The starting design is an antibody Fv directed at ferrous iron transport protein A from Gammaproteobacteria.

Target: MTISFCSLKPGESAQLVEYRDVPHDYQQHLESMGLTVGTWFCVERIAPLGDPMQIRLRGFSLGLRKQEASGLRVIKR

Starting design: VH: QVQLKESGPDLVQPSQTLSLTCTVSGFSVTQYGVHWVRQPPGKGLEWVGTLESGGKTNYNSALKSRLSISRDTSKNQVFLKLSSLETEDTAMYYCTRRPVFQNSENGVSYWGQGTSVTVSS VL: DIQMTQTTSSLSASLGDRVTFSCRASQDVNDELNWYQQKPDGTVKLLIFFTSNLASGVPSRFSGSGSGTDYSLTIANLEQEDFATYFCQQAVQLPYTFGSGTKLEIK

Residues are numbered sequentially along each chain, not by an antibody convention. All structures and binding outcomes here are computed, not measured.

The heavy chain lies along target residues Glu18 to Asp25 and reaches Arg65, Gln67 and Ser70 with CDR-H3. The light chain meets target Ser4, Cys6, Ser7, Gln67 and Arg73. Each mutant is built on the best design so far, the incumbent, and compared with it.

## Mutant 1

Swapping heavy-chain Thr30 to Asn and Gly33 to His confers greatly diminished predicted binding. Position 30 grazes target His24 either way. Where glycine only skimmed target Asp21, His33 packs against it and hydrogen-bonds to its backbone, but heavy-chain Glu52 loses its hold on target Arg20 and Asp21. The ring may be crowding out a useful neighbor.

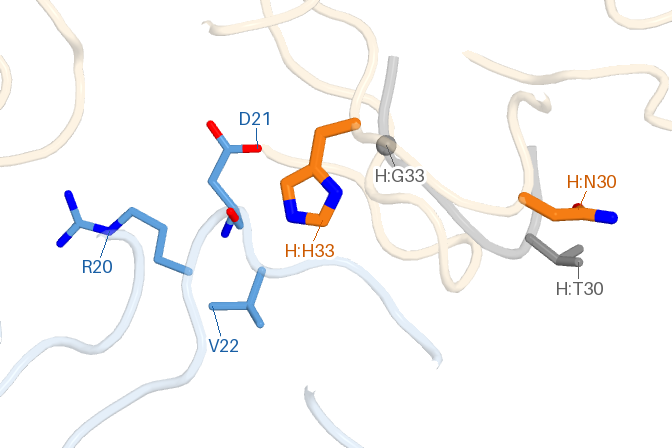
Heavy-chain Gly33 to His and Thr30 to Asn beside target Arg20, Asp21 and Val22, with old side chains gray, new ones orange and target residues blue. Dashes in these pictures mark polar contacts in a single prediction; the description keeps to bonds found in a majority of the models.

## Mutant 2

For heavy-chain Gly107 to Asp and light-chain Glu32 to Gly, the model expects binding to fall sharply. The mutant cannot be placed reliably. Gly107 had no lasting contact, whereas Glu32 formed a salt bridge with target Arg73 and a hydrogen bond to the target Ser4 backbone. Losing that carboxylate is the likelier cause.

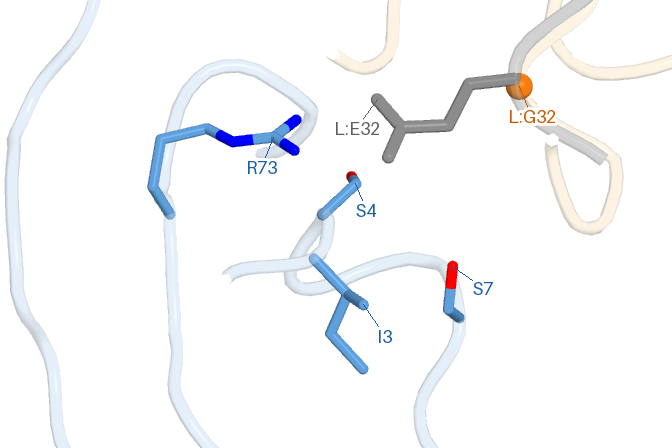
Light-chain Glu32 to Gly, overlaid on the incumbent's pose, with target Ile3, Ser4, Ser7 and Arg73.

## Mutant 3

With light-chain Leu94 to Glu and Tyr96 to Gln, the predicted verdict is unfavorable. Both original CDR-L3 residues brushed target Arg20. Glu94 now packs against it, without a salt bridge, and Gln96 loses touch. The pose shifts and hydrogen bonds to target Gln67 and Ser7 disappear, suggesting that the original pair helps seat the Fv.

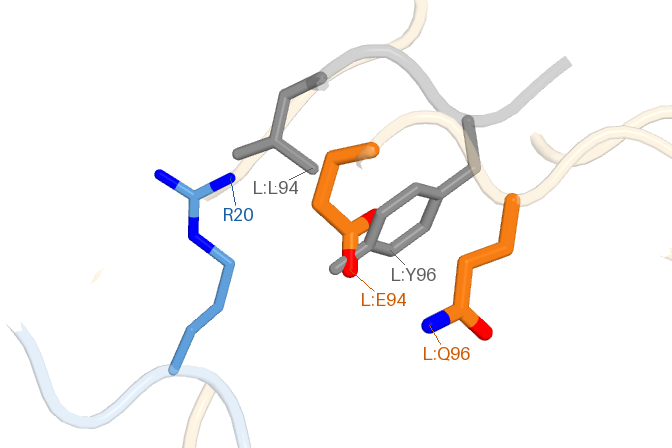
Light-chain Leu94 to Glu and Tyr96 to Gln near target Arg20.

## Mutant 4

Heavy-chain Thr30 to His and Arg98 to Ser leave predicted binding essentially unchanged. Arg98 hydrogen-bonded to target Ser70 and the backbones of Asp21 and Gln67, while the short serine reaches only Asp21. His30 turns a glancing contact with target His24 into packing and a hydrogen bond, so gain may offset loss.

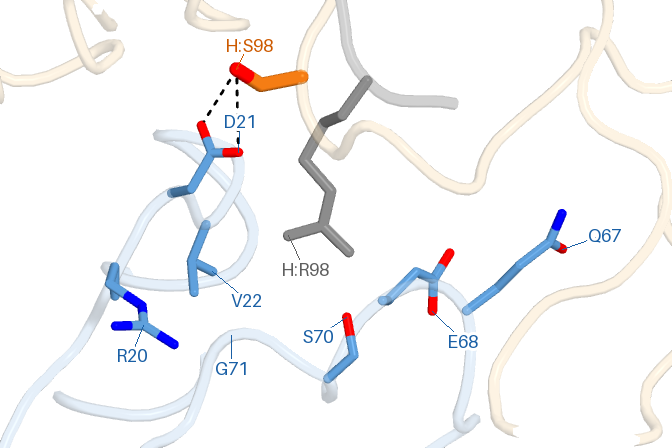
Heavy-chain Arg98 to Ser among target Arg20 to Val22, Gln67, Glu68, Ser70 and Gly71.

## Mutant 5

For heavy-chain Gly33 to Glu and light-chain Asn30 to Asp, binding is expected to drop steeply. No dependable pose emerges. Glu33 would put bulk and like charge beside target Asp21, while Asp30 removes the side-chain donor from a residue that hydrogen-bonded to target Ser7. Either could be responsible.

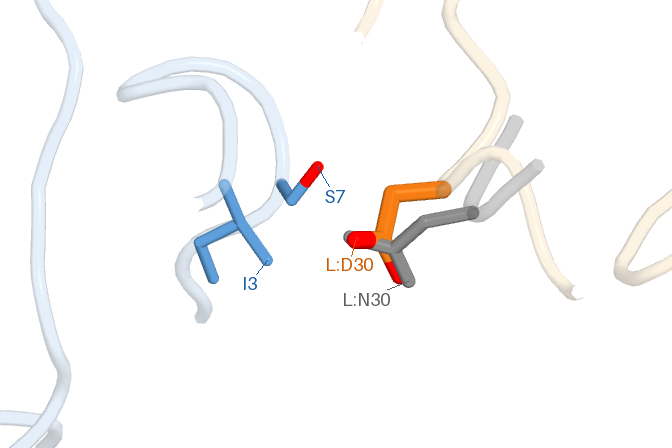
Light-chain Asn30 to Asp, overlaid on the incumbent's pose, with target Ile3 and Ser7.

## Mutant 6

For heavy-chain Glu52 to Leu and Val100 to Ile, the computed verdict is unfavorable. Leucine removes a like charge near target Glu18 and still packs on Asp21, but gives up the Asp21 backbone hydrogen bond and the packing on Arg20. Ile100, like valine, only skims the target. Glu52's contacts appear to be worth the repulsion.

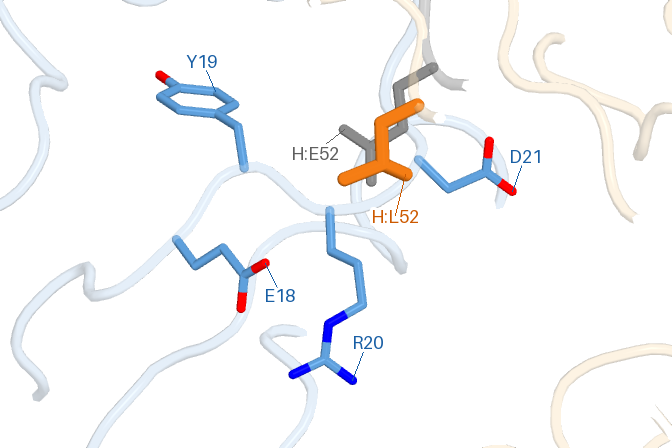
Heavy-chain Glu52 to Leu beside target Glu18, Tyr19, Arg20 and Asp21.

## Mutant 7

Heavy-chain Val100 to Ile and Phe101 to Leu confer no real change in modelled binding. Ile100 adds target Glu68 to valine's faint contacts with Pro23 and Gln67. Position 101 trades packing on target Arg65 for Gln67, so its aromatic ring seems dispensable. Isoleucine's apparent tolerance here also points to Leu52 as the earlier liability.

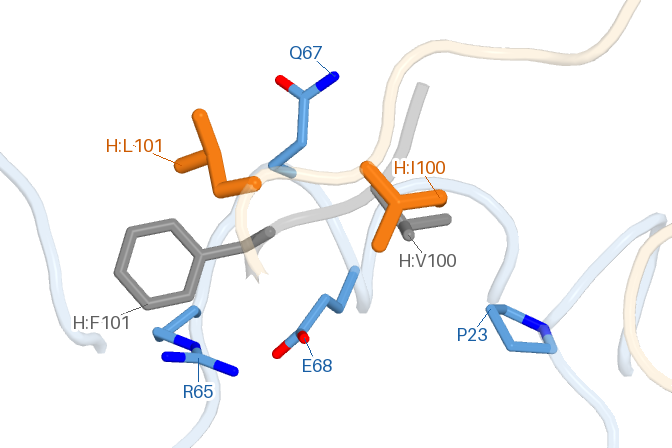
Heavy-chain Phe101 to Leu and Val100 to Ile with target Pro23, Arg65, Gln67 and Glu68.

## Mutant 8

For heavy-chain Gln31 to His and Gly33 to Arg, the model expects binding to fall a long way. It finds no convincing arrangement. Gln31 hydrogen-bonded to both the side chain and backbone of target Asp25, which a rigid ring may not manage. Arginine could complement target Asp21 in charge, but position 33 may lack the room.

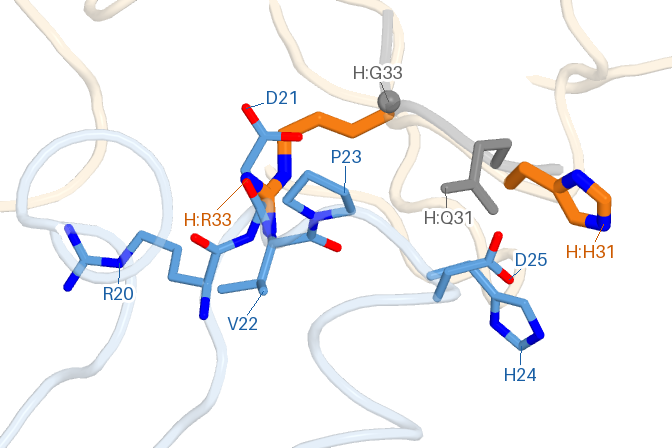
Heavy-chain Gly33 to Arg and Gln31 to His, overlaid on the incumbent's pose, along target Arg20 to Asp25.

## Mutant 9

With heavy-chain Lys56 to Phe and light-chain Glu32 to Met, the prediction is strongly unfavorable. The pose again becomes uncertain. Lys56 paired with target Glu18 and Glu32 with target Arg73. Neither hydrophobic replacement can form a salt bridge, though their separate costs are unknown.

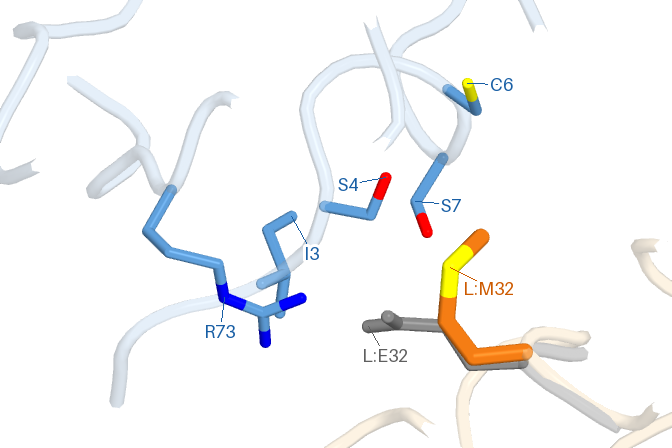
Light-chain Glu32 to Met, overlaid on the incumbent's pose, with target Ile3, Ser4, Cys6, Ser7 and Arg73.

## Mutant 10

Heavy-chain Gln31 to Ser and light-chain Asn30 to Glu confer diminished predicted binding. Ser31 keeps the backbone-to-backbone hydrogen bond with target His24 but loses Asp25, probably for lack of reach. Glu30 merely grazes target Ser7, where asparagine hydrogen-bonded. Heavy-chain Arg98 also loses its bonds to the target backbone.

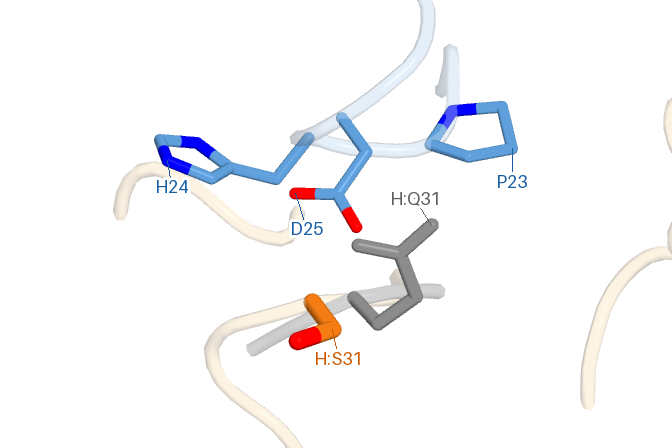
Heavy-chain Gln31 to Ser beside target Pro23, His24 and Asp25.

## Mutant 11

For heavy-chain Val100 to Ile and Gly107 to Leu, binding is expected to hold. Ile100 now packs against target Pro23, and Leu107 reaches target Gln67. Meanwhile heavy-chain Arg98 loses its hydrogen bond to Gln67, and light-chain Asn30 loses one to target Ser7. The added packing may simply balance these losses.

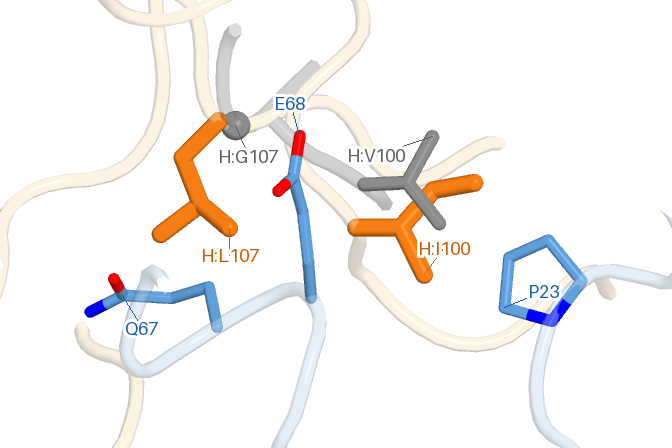
Heavy-chain Val100 to Ile and Gly107 to Leu with target Pro23, Gln67 and Glu68.

## Mutant 12

With heavy-chain Phe101 to Gln and light-chain Val92 to Ile, the predicted verdict is favorable. Position 101 leaves target Arg65 and lightly touches Gln67 and Glu68, polar neighbors that could suit an amide. Position 92 keeps its backbone hydrogen bond to target Arg73. The contacts do not clearly explain the gain or assign it to either swap. Both are carried into the new incumbent.

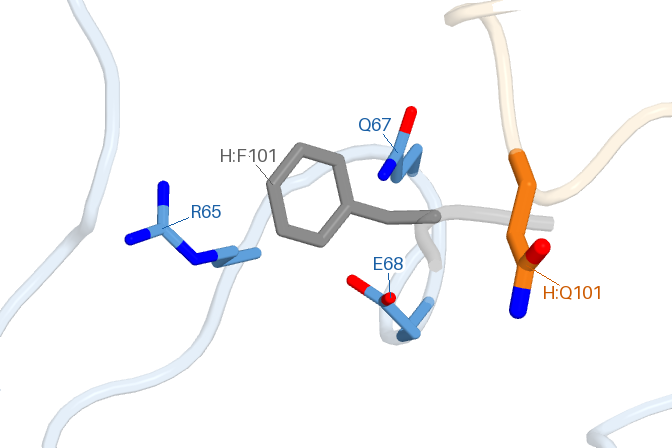
Heavy-chain Phe101 to Gln near target Arg65, Gln67 and Glu68.

## Mutant 13

Judged against this incumbent, heavy-chain Val100 to Phe and Gln102 to Glu confer improved predicted binding. Valine only skimmed the target, whereas Phe100 packs against its Pro23, Tyr26 and Glu68. Position 102 has no persistent contact before or after. The ring filling this space is the likelier explanation, although an effect of the added charge cannot be excluded. Both swaps are kept.

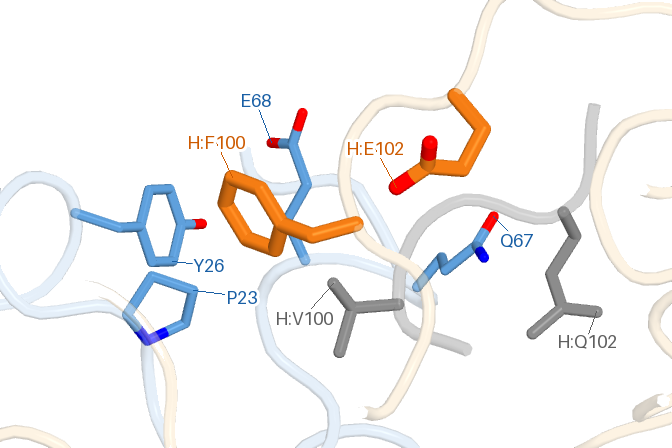
Heavy-chain Val100 to Phe and Gln102 to Glu with target Pro23, Tyr26, Gln67 and Glu68.

## Mutant 14

For heavy-chain Glu52 to Trp and light-chain Phe49 to Arg, the model expects binding to fall heavily. Trp52 still packs on target Arg20 and Asp21 but, like leucine, lacks the backbone hydrogen bond. Framework residue Arg49 exchanges packing on target Lys66 for hydrogen bonds to Gln67 and Ser70. The pose shifts and heavy-chain His35 loses its bond to target Asp21, so the new contacts may come at the expense of overall fit.

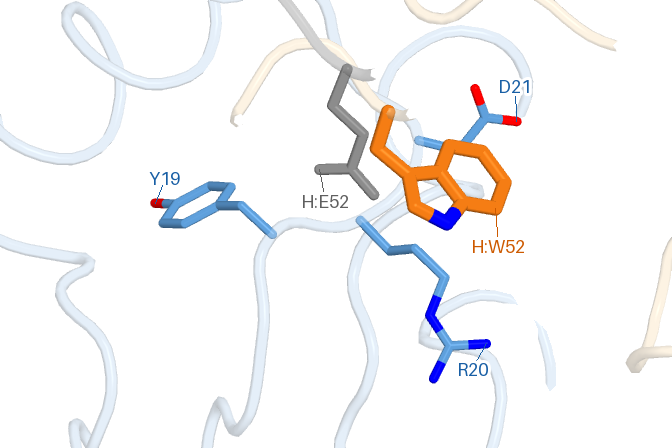
Heavy-chain Glu52 to Trp beside target Tyr19, Arg20 and Asp21.

## Mutant 15

With light-chain Phe49 to Met and Ile92 to Leu, the computed verdict is neutral. Met49 keeps the packing on target Gln67 but loses Lys66. Leu92 retains the hydrogen bond to target Arg73, as suits a contact made through the binder's backbone. The incumbent stays.

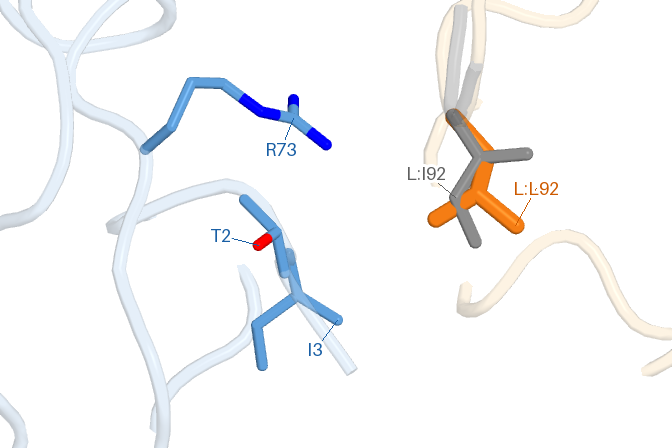
Light-chain Ile92 to Leu near target Thr2, Ile3 and Arg73.

## What the predictions favor

The best design is mutant 13, which carries heavy-chain Phe100, Gln101 and Glu102 and light-chain Ile92. It is predicted to bind far better than the start, with a confidently modelled interface in which Gln101 now hydrogen-bonds to target Glu68.

Final design: VH: QVQLKESGPDLVQPSQTLSLTCTVSGFSVTQYGVHWVRQPPGKGLEWVGTLESGGKTNYNSALKSRLSISRDTSKNQVFLKLSSLETEDTAMYYCTRRPFQENSENGVSYWGQGTSVTVSS VL: DIQMTQTTSSLSASLGDRVTFSCRASQDVNDELNWYQQKPDGTVKLLIFFTSNLASGVPSRFSGSGSGTDYSLTIANLEQEDFATYFCQQAIQLPYTFGSGTKLEIK

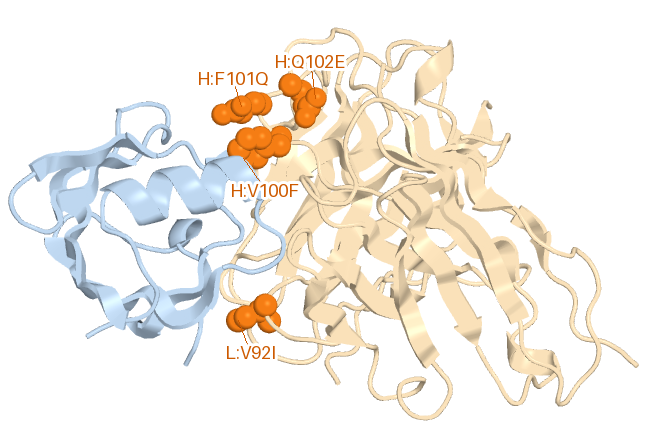
The final complex, with the target pale blue, the binder pale orange and side chains that differ from the start as orange spheres.

The predictions favor polar anchors with the right charge and reach. Light-chain Glu32 meets target Arg73 and Ser4, heavy-chain Lys56 meets target Glu18, and heavy-chain Gln31 meets target Asp25. Heavy-chain His35 and Glu52 hydrogen-bond to target Asp21. In CDR-H3, the favored combination is an aromatic ring at position 100, against target Pro23 and Tyr26, and an amide at 101, facing target Glu68. Light-chain positions 49 and 92 appear to accept similar hydrophobic residues.

The predictions argue against enlarging heavy-chain Gly33, making heavy-chain position 52 hydrophobic, removing the salt bridges, placing an acid at light-chain position 30, or making the light-chain 94 and 96 pair more polar. Because every swap came with a partner, these preferences remain inferences.